# Mutations in a minibinder against a Flavobacteriales DUF4760 domain-containing protein

The target was a DUF4760 domain-containing protein from Flavobacteriales.

Target sequence: MKEILNDFVLPSGVLLTFIAATINIYFTRKNIKTTKYIDTVTTERIKWLSIIREEITQLISIISETLVLHKKFIQDAESQNPSEQYMDDVNYEYQRHYFDSLNGNSLIYQEKIAYQEIIKRLYLLKLRFNPKEDLEILNSIQYFIGLYAQKYISDNDIDDATTELSNLSEQTQLLLKKEWEKVKLETKGK

Starting binder sequence: SNKYKDYTKKDAVFVLLPTGDYAIGFVLENKKGEIVVLVQYYPSGKVQEMSEKEFEEFLKAQQ

Every structure and binding outcome below was computed, and none was measured.

## D11S

Put simply, D11S made the binder stick more tightly in the prediction. D11, on the binder's first strand, had hydrogen-bonded to the backbone of target D155 while holding a like charge close to it. Serine only grazed D155, and binder A12 gained a hydrogen bond there. Relief of charge repulsion may have helped in this setting, although the contacts left the cause uncertain. This design became the current lead.

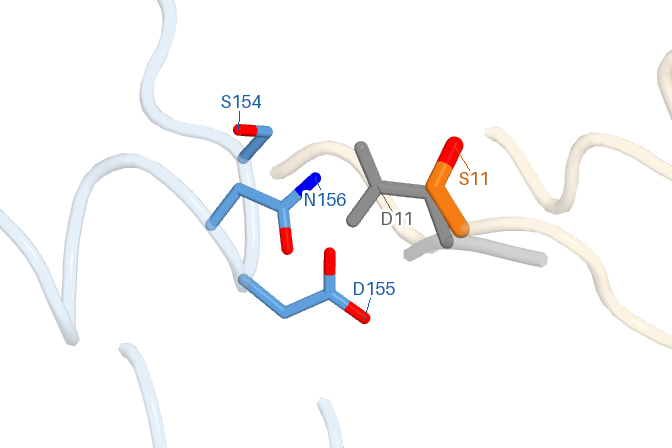
D11S beside target S154, D155 and N156, with the old side chain in gray, the new one in orange and target residues in blue. Each close-up shows one of several predicted models, with close polar atoms joined by dashes; the discussion ignores those that don't recur across predictions.

## I24V/Q40W

With I24V/Q40W, predicted affinity increased. On the binder's third strand, Q40 had made little contact, whereas tryptophan lay against target A77, Q80, P82 and F99. On the second strand, the smaller V24 kept target I74 and exchanged F73 for A77. The broad indole ring plausibly covered an underused, largely nonpolar surface, but neither mutation was tested alone. Both were carried forward.

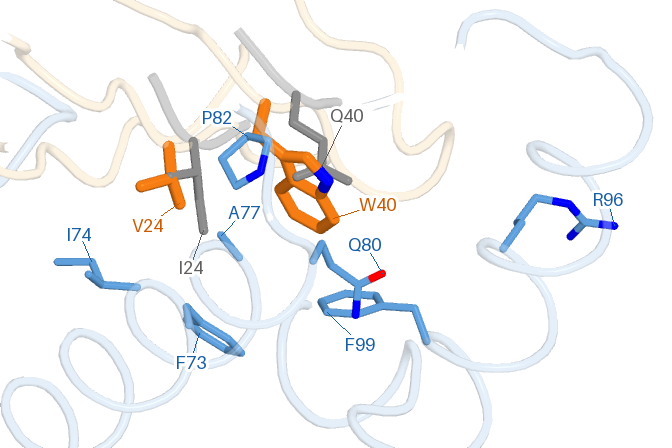
I24V/Q40W with target F73, I74, A77, Q80, P82 and F99.

## F14V

For F14V, computed binding was much weaker than in the current lead. F14, on the binder's first strand, had packed between target helix residues H70, F73 and I74 and strand residue I153. Valine kept the helix contacts and backbone pairing but lost the packing against I153, suggesting that it was too short to fill the space. F14 was retained.

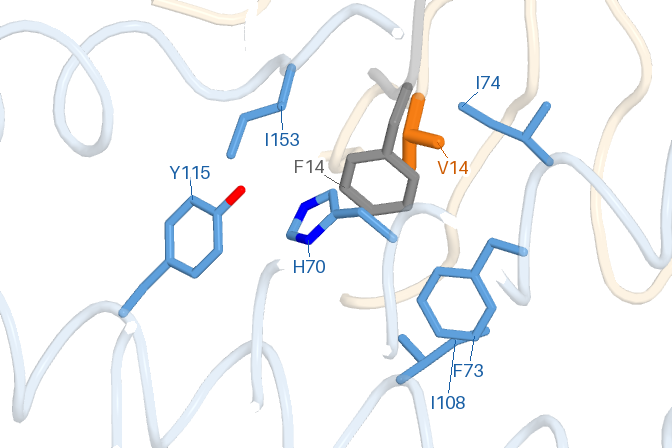
F14V among target H70, F73, I74 and I153.

## A12L/Y42T

A12L/Y42T was predicted to make the binder hold on far less tightly. Binder A12 had rested on target I74 and paired with the backbone of D155, while binder Y42 had contacted target F99 and hydrogen-bonded to D100 and N105. The new design could not be placed reliably on the target and was dropped. Crowding at position 12, loss of the tyrosine, or both could have been responsible.

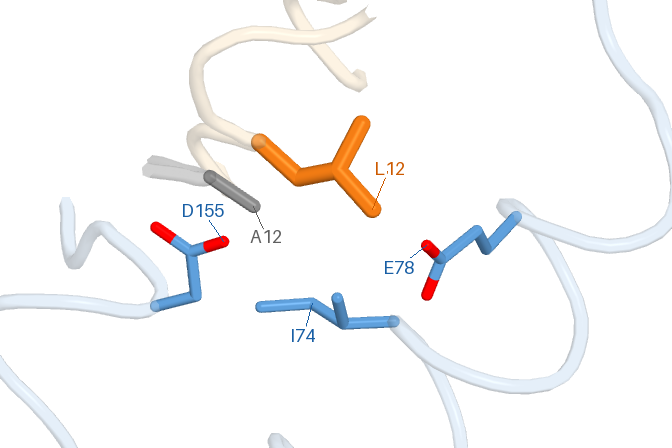
A12L near target I74, E78 and D155.

## A12S/Y22F

After A12S/Y22F, expected affinity decreased, and the design was set aside. Binder S12 preserved alanine's contacts with target I74 and D155. On the binder's second strand, F22 met target F73, F99 and I108 just as tyrosine had. The contacts therefore did not explain the decline, which could not be assigned to either mutation.

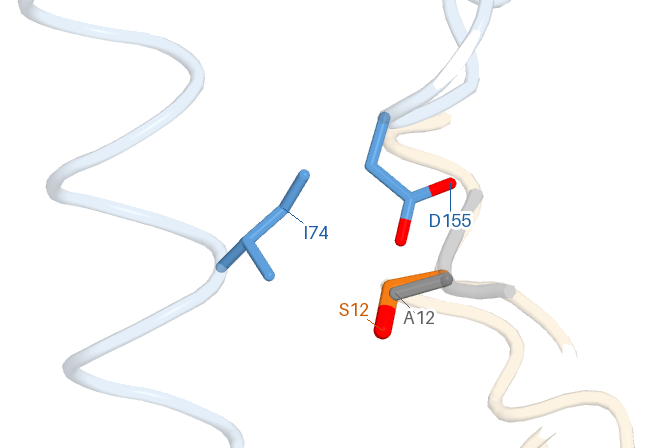
A12S beside target I74 and D155.

## F14Y

F14Y left modelled binding about level with the current lead. Tyrosine preserved the ring's packing and added a hydrogen bond to target E111, while binder Y42 lost its bond to target D100. The site apparently accommodated a hydroxyl on the ring without net benefit, and the mutation was not adopted.

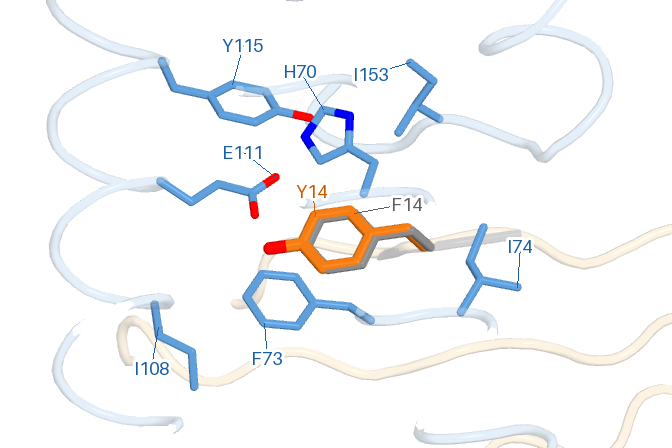
F14Y with target H70, F73, I74, E111 and I153.

## V13F/V47L

In the models, V13F/V47L loosened the binder's grip considerably. Binder F13 lay on target Y152 and S154, as valine had, but L47 on the fourth strand lost valine's contacts with target P82 and Q85. Binder F14 also came away from target I74 and I153. One or both larger side chains may have unsettled the sheet's fit, and neither was kept.

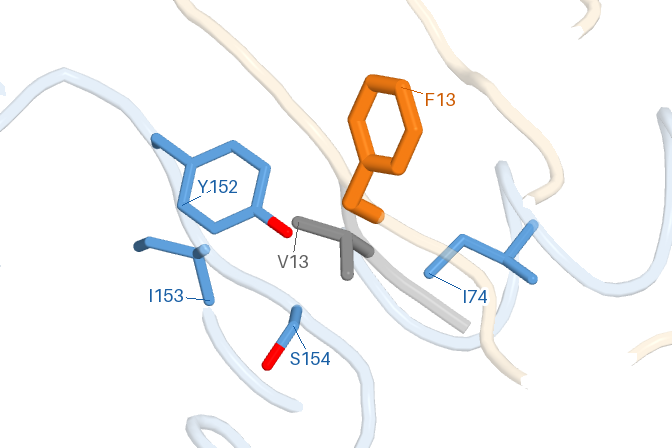
V13F against target Y152, I153 and S154.

## A12D/F14I

With A12D/F14I, predicted affinity fell sharply, and no dependable bound arrangement emerged. Aspartate would have placed a negative charge near target I74 and the acidic D155, while isoleucine removed the ring that had reached target I153. Either change could have been damaging, and the pair was discarded.

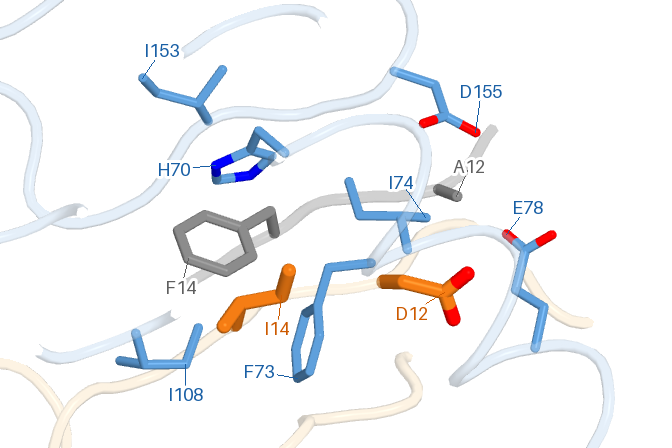
A12D/F14I with target H70, F73, I74, I153 and D155.

## S11D/E56K

For S11D/E56K, computed binding was essentially unchanged from the current lead, which stayed in place. Restoring binder D11 brought back the like-charge approach and hydrogen bond to target D155, and added a bond to target N156. Position 56, on the binder's helix, had no lasting target contact in either form. The new bond or the lysine may have offset the repulsion, so the benefit of serine seemed to depend on context.

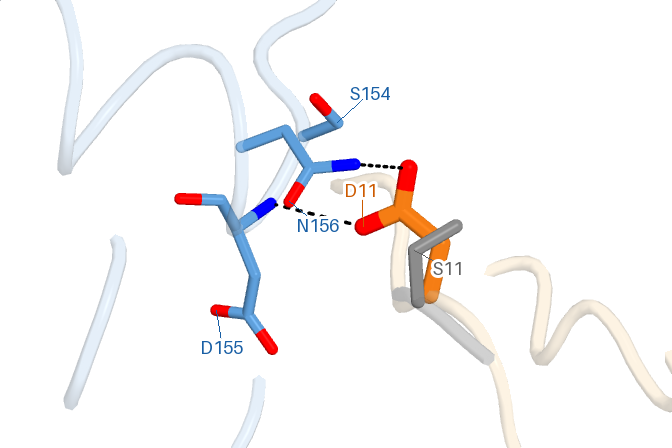
S11D beside target S154, D155 and N156.

## V24L/Q62N

V24L/Q62N was predicted to leave the binder much less firmly attached. Leucine at position 24 kept target I74 but lost A77, as did binder W40. Near the binder's C-terminus, N62 gave up a marginal contact with target K151. Leucine may have fitted the target helix less well than the compact valine, although its effect was not isolated. The pair was not adopted.

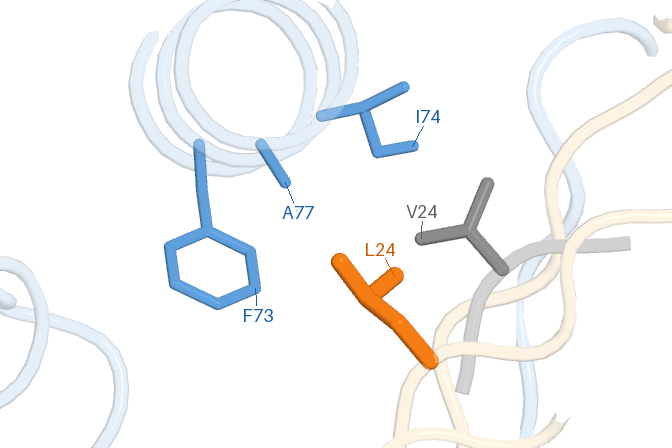
V24L near target F73, I74 and A77.

## F26L/P43H

Following F26L/P43H, expected affinity dropped steeply. On the binder's second strand, F26 had spanned target A77, E78 and P82, whereas leucine reached only P82. In a binder loop, H43 made a backbone hydrogen bond with target R96, which proline had only brushed. Reduced coverage at position 26 was a plausible cause, but replacing the rigid proline could also have mattered. Neither mutation was kept.

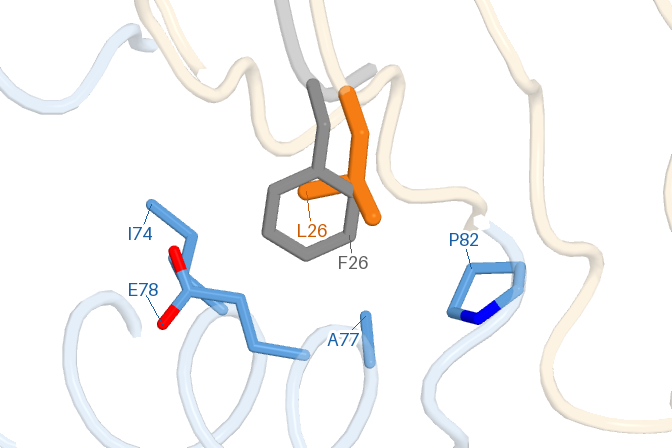
F26L with target I74, A77, E78 and P82.

## A12L/F14Y

For A12L/F14Y, modelled binding fell far below that of the current lead. Binder L12 extended to target E78, Y14 and V24 lost target I74, and W40 lost target A77. Because F14Y alone had been neutral, the result pointed to leucine, whose bulk probably pushed the sheet away from the target helix. The design was dropped.

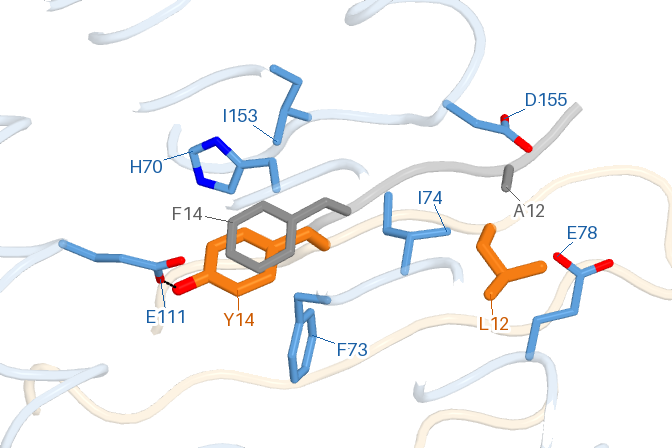
A12L/F14Y with target H70, F73, I74, E78, I153 and D155.

## A12G/F14E

A12G/F14E made the binder adhere far more weakly in the prediction, with no reliable placement on the target. Glycine removed the methyl group that had touched target I74, and glutamate replaced a well-packed ring with a charge. Both a more flexible strand and poorer nonpolar packing could have contributed. The current lead was retained.

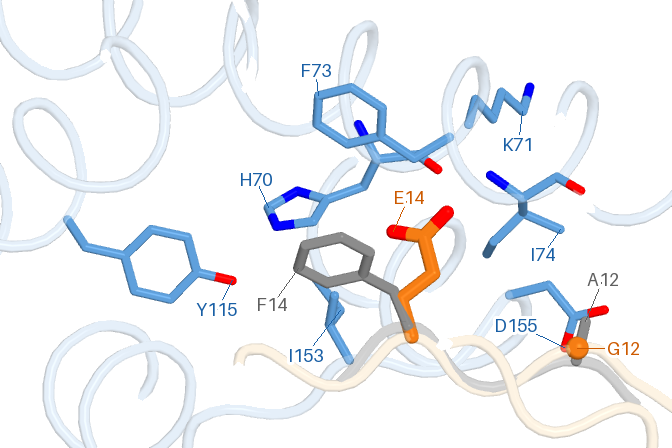
A12G/F14E laid onto the earlier design's pose, with target H70, F73, I74, I153 and D155.

## N2R/L16F

With N2R/L16F, predicted affinity rose. L16, on the binder's first strand, had packed only against target Y115. Phenylalanine also reached target H70, I108, E111, K112 and K151 and kept the backbone pairing with K151, while binder L17 gained a backbone hydrogen bond to target K112. Near the binder's N-terminus, position 2 merely traded a faint contact with target E84 for one with Y86. Better filling by the ring was the likelier explanation, though it was not tested separately. This design became the current lead.

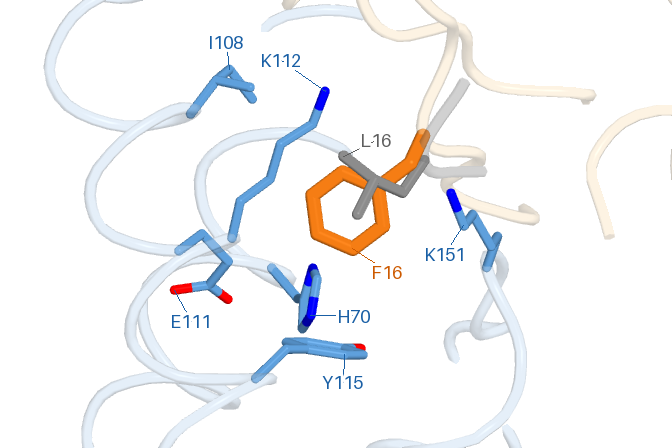
L16F among target H70, I108, E111, K112, Y115 and K151.

## F14K/Q62E

For F14K/Q62E, computed binding was greatly weakened relative to the current lead, and the binder shifted on the target. Binder K14 formed a salt bridge with target E111 but lost the packing against F73, I74, I108 and I153. Binder E62, like glutamine, only skimmed target K151. The salt bridge seemingly could not replace the aromatic packing, and the pair was discarded.

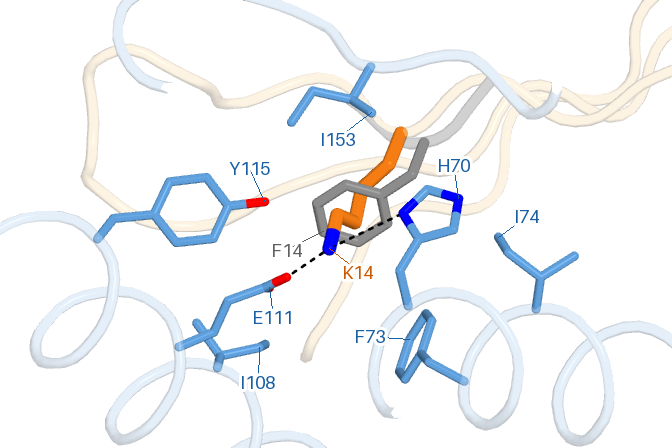
F14K with target H70, F73, I74, I108, E111 and I153.

## V15A

V15A was predicted to make the binder stick much less tightly. V15, on the binder's first strand, had packed against target Y152, which alanine hardly reached. Binder Y4 and L38 also lost target S83, and V24 lost target I74. Valine's branched side chain probably both covered Y152 and favored the strand conformation, and it was retained.

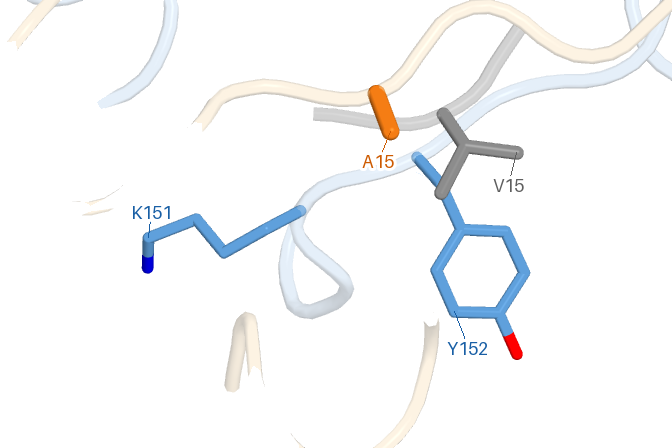
V15A beside target K151 and Y152.

## The final design and the target's preferences

The best design carried N2R/D11S/L16F/I24V/Q40W. Its predicted binding was far better than that of the starting binder, and its interface was modelled with confidence.

Final binder sequence: SRKYKDYTKKSAVFVFLPTGDYAVGFVLENKKGEIVVLVWYYPSGKVQEMSEKEFEEFLKAQQ

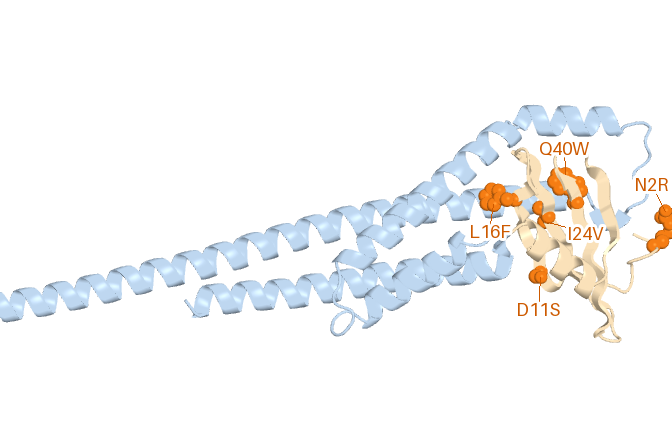
The final complex, with the target in pale blue, the binder in pale orange and side chains that differ from the start as orange spheres.

The predictions favored a binder strand whose positions 12, 14 and 16 paired through the backbone with target D155, I153 and K151. Along it, they favored a small alanine at 12, an aromatic ring at 14 between target H70, F73, I74 and I153, and valine at 15 against target Y152. Paired mutations gave less direct support for valine at 13 and for phenylalanine at 16, near target I108 and Y115. They likewise supported valine at 24, phenylalanine at 26 and tryptophan at 40, which together covered target I74, A77, E78, Q80 and P82. Serine at 11 helped in only one setting.

The changes to avoid, according to the predictions, were added bulk at binder position 12, a small or charged residue at 14 and a shorter side chain at 15. New hydrogen bonds and salt bridges did not rescue designs that had lost nonpolar packing.